# Substitutions in a minibinder against a Pseudomonas isomerase

The starting design is an 82-residue helical minibinder that sits against a helical face of Pseudomonas 5-carboxymethyl-2-hydroxymuconate isomerase. All structures and binding outcomes here are computed, not measured.

Target: MPHLNLEYSDNLADLNVDLLLMRLNHTLVGSGQFADELDIKSRAQAFAHYRVGTAPLERAFAHVRLAILSGRSAQVKKQLSASLLEVLSEVIAAREGLDIQLCVEVQDIDREPYAKLHLAAGER

Starting design: MSEKERRRIARLVMYDFLLEVNRSPPSEFERLKRELARRLAERLYGREAYETILEVLDAFSDRIILVNAEAVIDKVLEEAEQ

Modelled complex:
């Protein structure tokens, strides 16, 4: 049920997205909030068309949205977003001449209408 | 070296290992695990910590090492601290 979306400006050209998604997923497992690592689904998209603010300056962003089933406290959600932000800051290094904003948000998924079906391959 | 810096380095080494495991045949896992222990020892505490770190890694199932890196790192830092 956890869904993670990473969206970023493609001027972060050297970003190791596979490493970043791996670390984000492991951070979620390590939080103790998700019983089965298999349930965590992450994906990423680079945007070729973006704008950060209005000034004609070199700017970049990376934004993580984590959607999880409702019912967790605000403190747990703050701990999750802080942990994911730390991963972003460790993987995306500051660069001279580039203003980078790293953001994480946590959204609730409405429990009752959420539907899932697992089509197992027979070996995990 | 600070605890925060040790954790940052442990993560760097651990995730390099996981990337290499993902690119390798399953038969390489034991060799890569021993190399992980060596690198963690050398980077964090010195070569004398190798046996302690390897014992910690061997105590985890291979699956836990592959799916919960943060728990493995936590235990390594806990047991190898002097």
């Amino acid at each position: 049920m956890p869904h993670l979306n990473l969206e970023y400006s493609d001027n972060l050209a050297d970003l190791n997205v596979d490493l970043l998604l791996m670390r984000l997923n492991h951070t979620l497992v390590g939080s103790g909030q998700f019983a089965d690592e298999l349930d965590i689904k992450s994906r990423a998209q680079a945007f070729a068309h973006y704008r950060v603010g209005t000034a004609p300056l070199e700017r970049a962003f990376a934004h993580v949205r984590l959607a999880i089933l409702s019912g967790r406290s605000a403190q747990v959600k703050k701990q999750l977003s802080a942990s994911l932000l730390e991963v972003l800051s460790e993987v995306i290094a500051a660069r001279e001449g580039l203003d980078i904003q790293l953001c994480v948000e946590v959204q609730d998924i409405d429990r009752e209408p959420y539907a899932k079906l697992h089509l197992a391959a027979g070996e995990r | 070296m600070s605890e925060k810096e040790r954790r940052r380095i442990a993560r760097l080494v651990m995730y390099d290992f996981l990337l290499e495991v993902n690119r390798s045949p399953p038969s390489e896992f034991e060799r890569l695990k021993r190399e992980l222990a060596r690198r963690l020892a050398e980077r964090l505490y010195g070569r004398e910590a190798y046996e302690t770190i390897l014992e910690v890694l061997d105590a985890f199932s291979d699956r836990i090492i592959l799916v919960n890196a943060e728990a493995v790192i936590d235990k390594v830092l806990e047991e190898a601290e002097q």

On binder helix 1, Tyr15, Leu18 and Leu19 cover a patch formed by target Leu19, Met22, Arg23 and His26. Binder Arg11 makes salt bridges with target Glu86 and Glu90, although it lies near the like-charged target Arg23.

Where helix 4 turns into helix 5, the backbones of binder Val67 and Ala69 hydrogen-bond to target His26. Binder Asn68 rests on target Val29, and binder Arg63 pairs with target Glu37. Each trial alters the parent sequence, meaning the best binder so far.

## Trial 1: F17A/L19Y/V67I

Under F17A/L19Y/V67I, the interface is predicted to become stronger. Binder Tyr19 lies against target Asp18 and Leu19, where leucine met Leu19 and Met22; a ring with a polar tip may suit this partly charged edge. Binder Ile67 keeps valine's contacts, and position 17 makes no lasting contact either way.

Target His26 gains a hydrogen bond from the backbone of binder Leu66 and loses its contact with binder Leu18. No substitution can be credited alone, and all three enter the parent sequence.

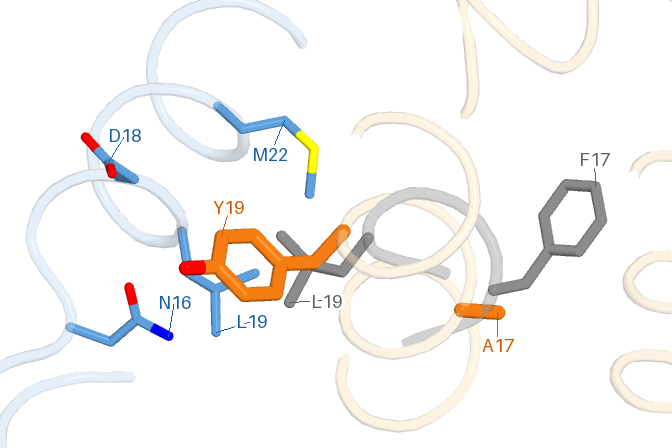
L19Y and F17A with target Asn16, Asp18, Leu19 and Met22; old side chains are gray, new ones orange and target residues blue. These views use one predicted model apiece and draw its polar contacts as dashes; the description keeps to bonds found in a majority of the models.

## Trial 2: Y15F/L18F/L66Y

My guess from the prediction is that Y15F/L18F/L66Y greatly weakens binding. The variant has no reliable placement, so any explanation rests on the old contacts. Binder Tyr15 loses its hydroxyl beside target Arg23 and His26, while rings at binder positions 18 and 66 may crowd target Met22 and His26.

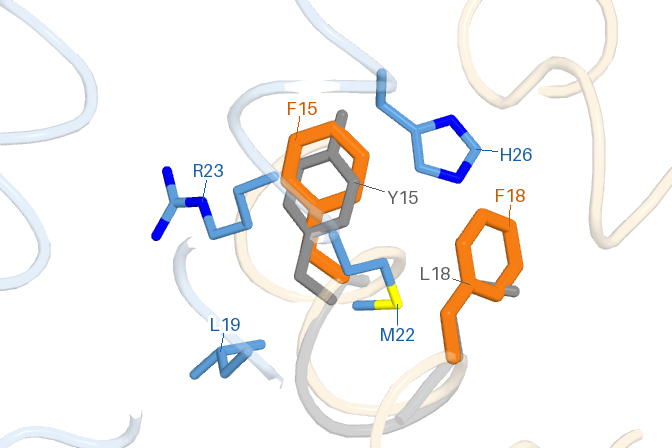
Y15F and L18F with target Leu19, Met22, Arg23 and His26.

## Trial 3: D16K/L66M/I67F

The predicted consequence of D16K/L66M/I67F is much weaker binding. Binder Met66 keeps its backbone bond to target His26, but Phe67 only grazes target His26 and Val29, giving up isoleucine's hydrogen bond and its packing against Glu37. The ring may fit this turn poorly. Binder position 16 also loses a faint contact with target Leu19.

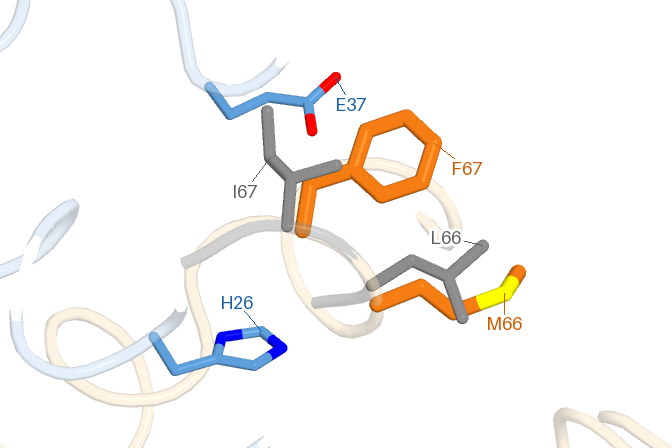
I67F and L66M with target His26 and Glu37.

## Trial 4: Y15L/R63M/N68Y/A69L

Under Y15L/R63M/N68Y/A69L, the modelled interface becomes far weaker. No dependable binding mode emerges. Leucine probably cannot match the spread of binder Tyr15 across target Met22, Arg23 and His26, and binder Leu69 adds bulk where the backbone approaches that histidine.

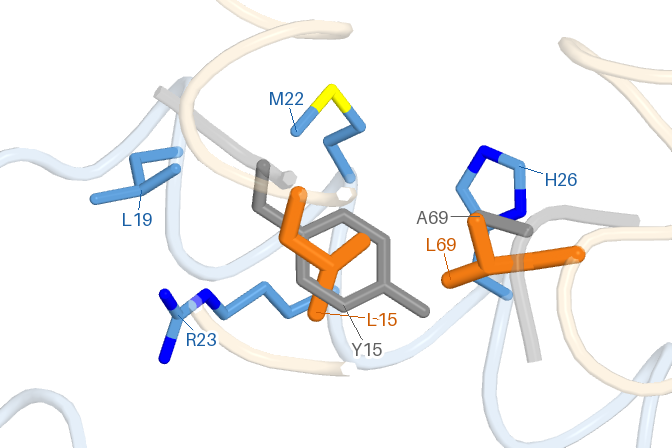
Y15L and A69L with target Leu19, Met22, Arg23 and His26.

## Trial 5: R8G/Y19H/R63M/A69V

I expect R8G/Y19H/R63M/A69V to weaken binding sharply. The new contacts are uncertain, but glycine removes the binder Arg8 side chain that leans on target Glu90. Binder His19 offers target Leu19 less hydrophobic surface, and branched Val69 may crowd target His26.

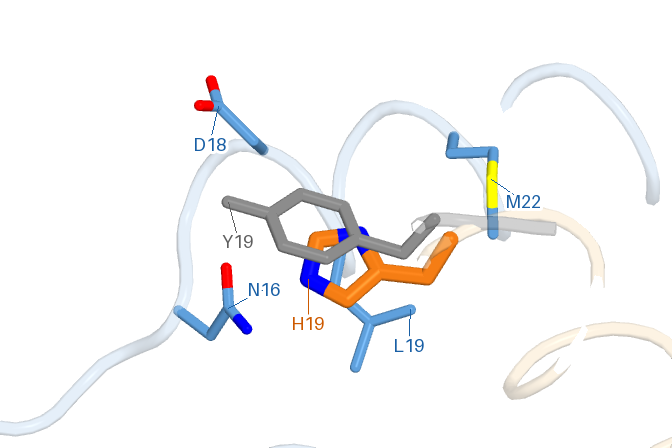
Y19H with target Asn16, Asp18, Leu19 and Met22.

## Trial 6: Y19F/A69P/E70H

The computed consequence of Y19F/A69P/E70H is greatly weakened binding. The complex is poorly defined. Proline restricts the backbone and lacks an amide hydrogen, so it could disrupt the bond from binder position 69 to target His26. Losing the binder's Tyr19 hydroxyl, or its Glu70 contact with target Gly30, may also matter.

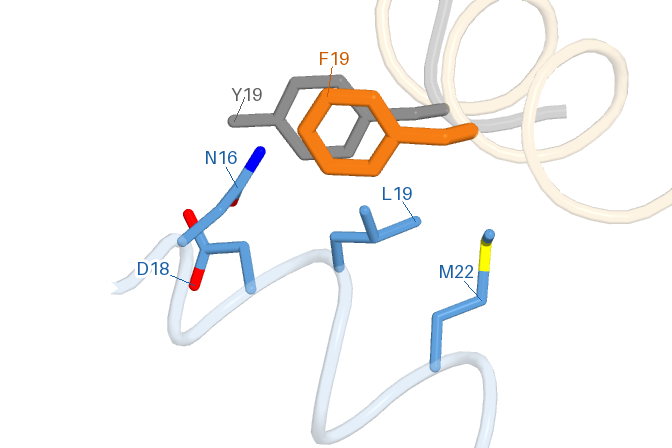
Y19F with target Asn16, Asp18, Leu19 and Met22.

## Trial 7: R7L/L12G/A69G/A71K

Under R7L/L12G/A69G/A71K, the interface is expected to become stronger. Binder Gly69 gives up alanine's packing against target His26 but keeps the backbone hydrogen bond. Binder Gly12 now brushes target Arg23, while positions 7 and 71 stay off the interface.

Binder Arg11 no longer sits close to target Arg23, which plausibly relieves repulsion, though the responsible substitution is unclear. All four join the parent sequence.

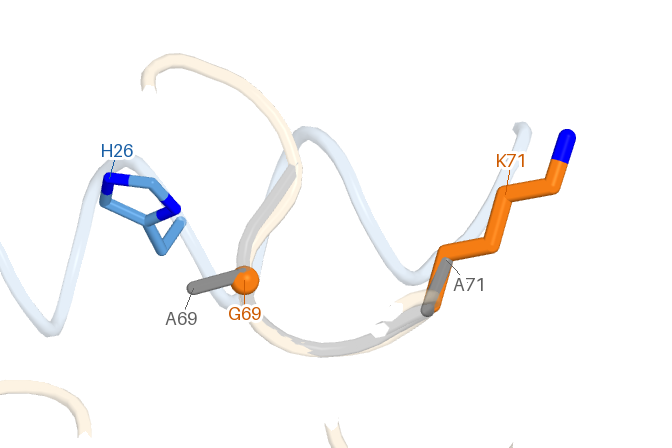
A69G and A71K with target His26.

## Trial 8: R11D/Y19D/N22M/I67L

My prediction is that R11D/Y19D/N22M/I67L severely weakens binding. The variant cannot be placed with confidence, and charge is a likely reason. Binder Asp11 replaces the positive partner of target Glu86 and Glu90, while binder Asp19 puts an acid where tyrosine met target Asp18.

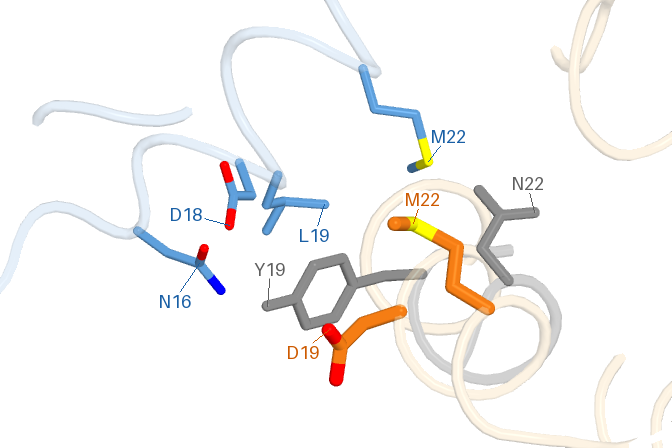
N22M and Y19D laid onto the parent's pose, with target Asn16, Asp18, Leu19 and Met22.

## Trial 9: K4R/R6K/R63E

The predicted consequence of K4R/R6K/R63E is roughly preserved binding. Binder Lys4 and Arg63 only skim target Glu86 and Glu37, respectively, and their replacements make no lasting contact; position 6 makes none either way. Tolerance of a charge reversal suggests that Arg63 contributes little by now. The parent sequence stays unchanged.

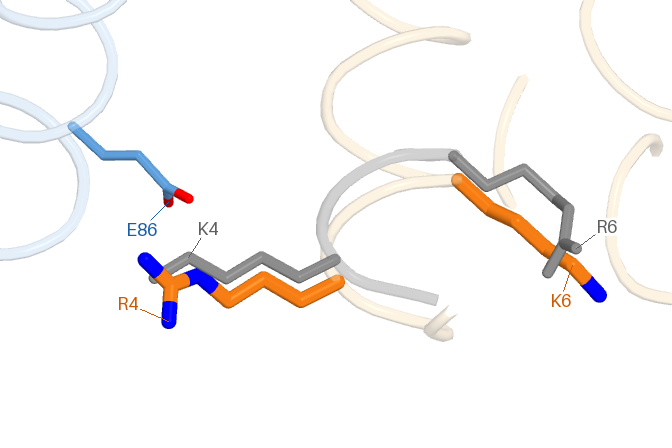
K4R and R6K with target Glu86.

## Trial 10: D16T/N22R/I67A

Under D16T/N22R/I67A, the predicted interface becomes much weaker. Its geometry is unresolved, but alanine is probably too short to replace binder Ile67 against target Glu37. Binder Asp16 and Asn22 touch the target only lightly, though their replacements could still interfere.

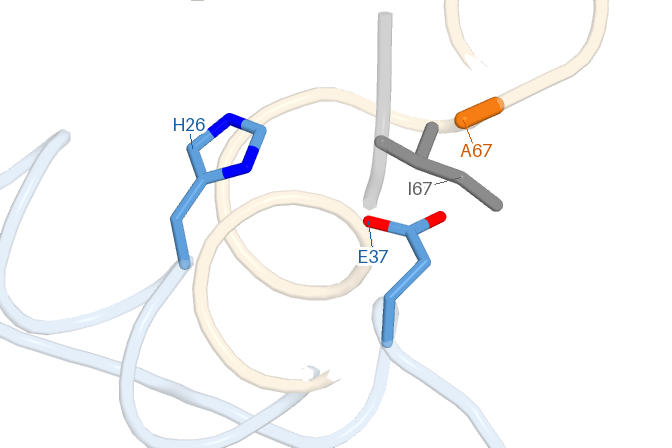
I67A laid onto the parent's pose, with target His26 and Glu37.

## Trial 11: V13I/Y19E/N22R/I67V

I expect V13I/Y19E/N22R/I67V to weaken binding greatly. No clear docking arrangement appears. Binder Val67 is accommodated in the starting design and position 13 is off the interface, so suspicion falls on binder Glu19 beside target Asp18, and binder Arg22 beside target Met22.

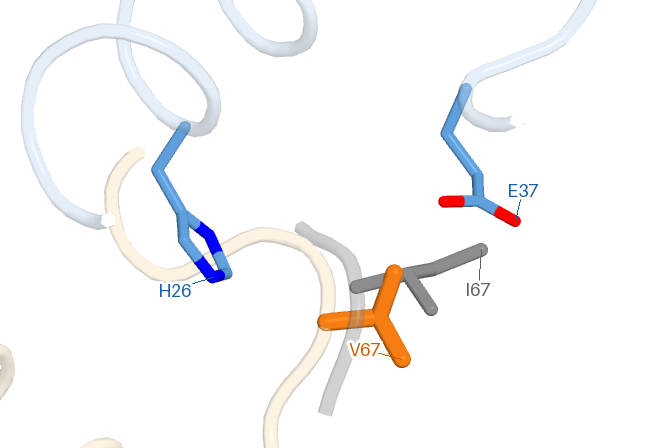
I67V laid onto the parent's pose, with target His26 and Glu37.

## Trial 12: D16S/N22F/R63E

The modelled consequence of D16S/N22F/R63E is far weaker binding. The binder finds no convincing position. R63E is tolerated in trial 9, which points toward binder positions 16 and 22, but their faint contacts with target Leu19 and Met22 do not explain so large a loss.

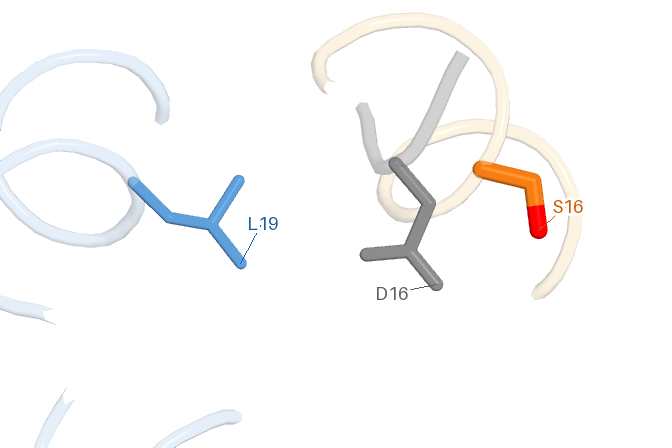
D16S laid onto the parent's pose, with target Leu19.

## Trial 13: Y15W/L18M/N68E/E70S

Under Y15W/L18M/N68E/E70S, the computed interface becomes much weaker. The fit is uncertain. Tryptophan may be too large where binder Tyr15 and Leu18 share target Met22, and binder Glu68 brings a charge to the contact with hydrophobic target Val29.

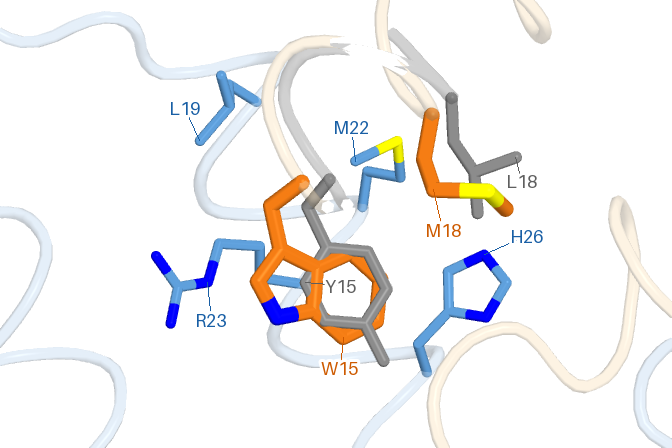
Y15W and L18M with target Leu19, Met22, Arg23 and His26.

## Trial 14: Y15N/I67Y/G69F

My guess from the modelling is that Y15N/I67Y/G69F sharply weakens binding. There is no trustworthy pose, and both contact regions may suffer. The binder loses its Tyr15 ring over target Met22, Arg23 and His26, and gains two bulky rings in the turn beside His26.

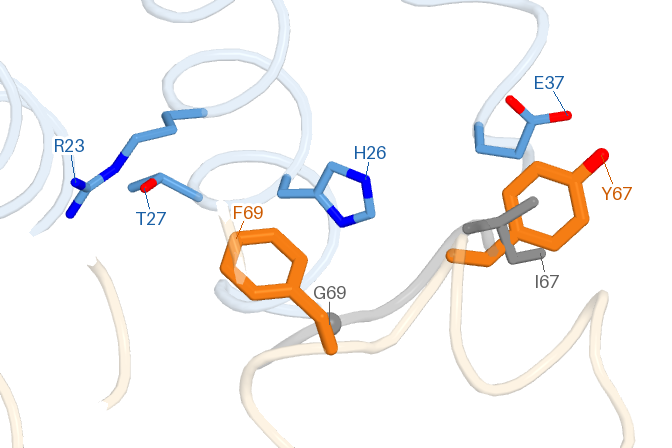
I67Y and G69F laid onto the parent's pose, with target Arg23, His26, Thr27 and Glu37.

## Trial 15: D16M/Y19W/G69L

The expected consequence of D16M/Y19W/G69L is severely weakened binding. New contacts cannot be assigned, but binder Trp19 may overfill the site at target Asp18 and Leu19. Binder Leu69 again accompanies a large loss, consistent with little room beside target His26.

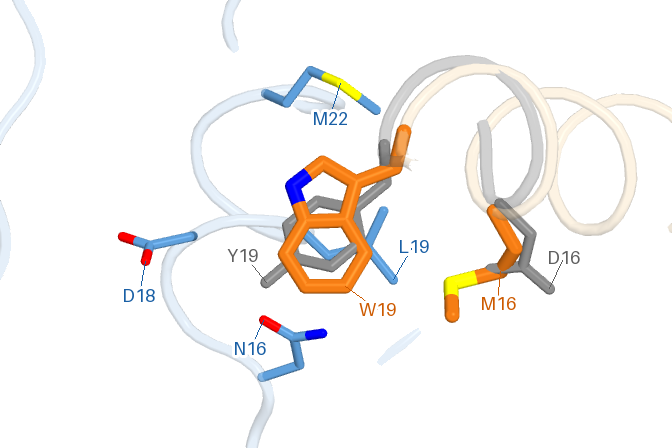
Y19W and D16M laid onto the parent's pose, with target Asn16, Asp18, Leu19 and Met22.

## Trial 16: R11E/R63Y/N68Y

Under R11E/R63Y/N68Y, the interface is predicted to become far weaker. The binder's placement is doubtful. As in trial 8, an acid replaces binder Arg11, probably turning attraction to target Glu86 and Glu90 into repulsion. Binder Tyr68 may also crowd target Val29.

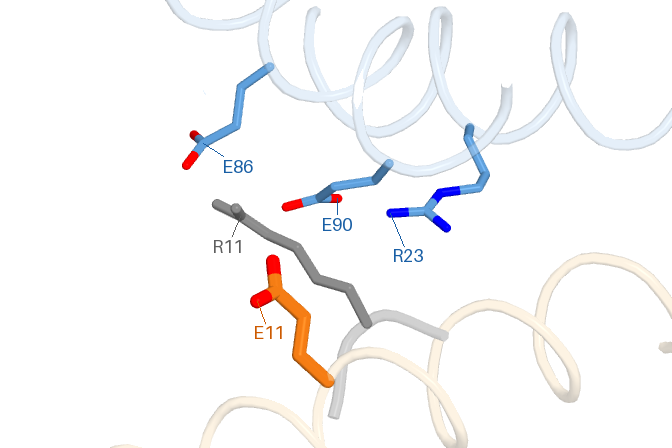
R11E laid onto the parent's pose, with target Arg23, Glu86 and Glu90.

## Trial 17: K4S/R8E/Y15S/N68Y

My prediction is that K4S/R8E/Y15S/N68Y greatly weakens binding. No well-defined complex results. Replacing binder Lys4 and Arg8 makes helix 1 more negative near target Glu86 and Glu90, and serine probably leaves much of the patch under binder Tyr15 uncovered.

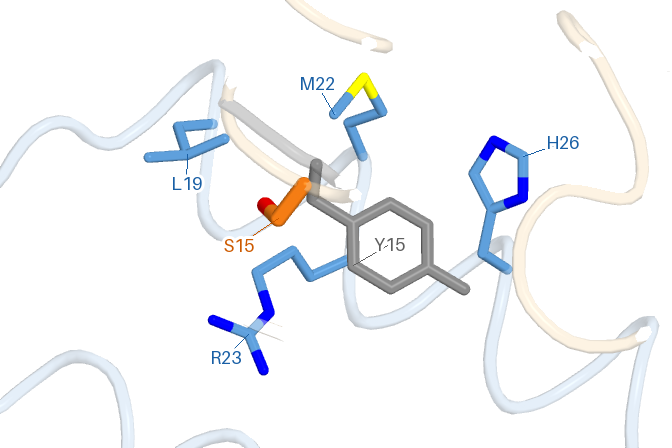
Y15S laid onto the parent's pose, with target Leu19, Met22, Arg23 and His26.

## What this target wants from a binder

The best design comes from trial 7. It carries R7L/L12G/F17A/L19Y/V67I/A69G/A71K and has a confidently modelled interface that is predicted to be stronger than the starting one.

Final design: MSEKERLRIARGVMYDALYEVNRSPPSEFERLKRELARRLAERLYGREAYETILEVLDAFSDRIILINGEKVIDKVLEEAEQ

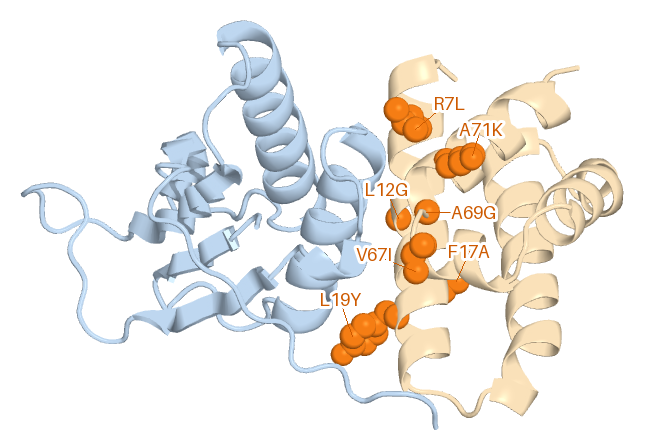
The final complex, with the target pale blue, the binder pale orange and side chains that differ from the start as orange spheres.

Because substitutions always come in groups here, preferences at single positions are inferences. On binder helix 1, the predictions favor Arg11 facing target Glu86 and Glu90, with binder Arg8 alongside. They also favor binder Tyr15 across target Met22, Arg23 and His26, binder Leu18 on target Met22, and binder Tyr19 against target Asp18 and Leu19.

At the binder's turn, they favor backbone hydrogen bonds from positions 66 and 69 to target His26, with glycine or alanine at 69. A beta-branched isoleucine or valine at 67 meets target Glu37, while binder Asn68 and Glu70 cover target Val29 and Gly30.

The binder changes to avoid, judging by the variants predicted to bind far more weakly, are acids at 8, 11 or 19, replacement of Tyr15, Asp16 or Asn22, aromatic rings at 66 through 68, and anything larger than alanine at 69.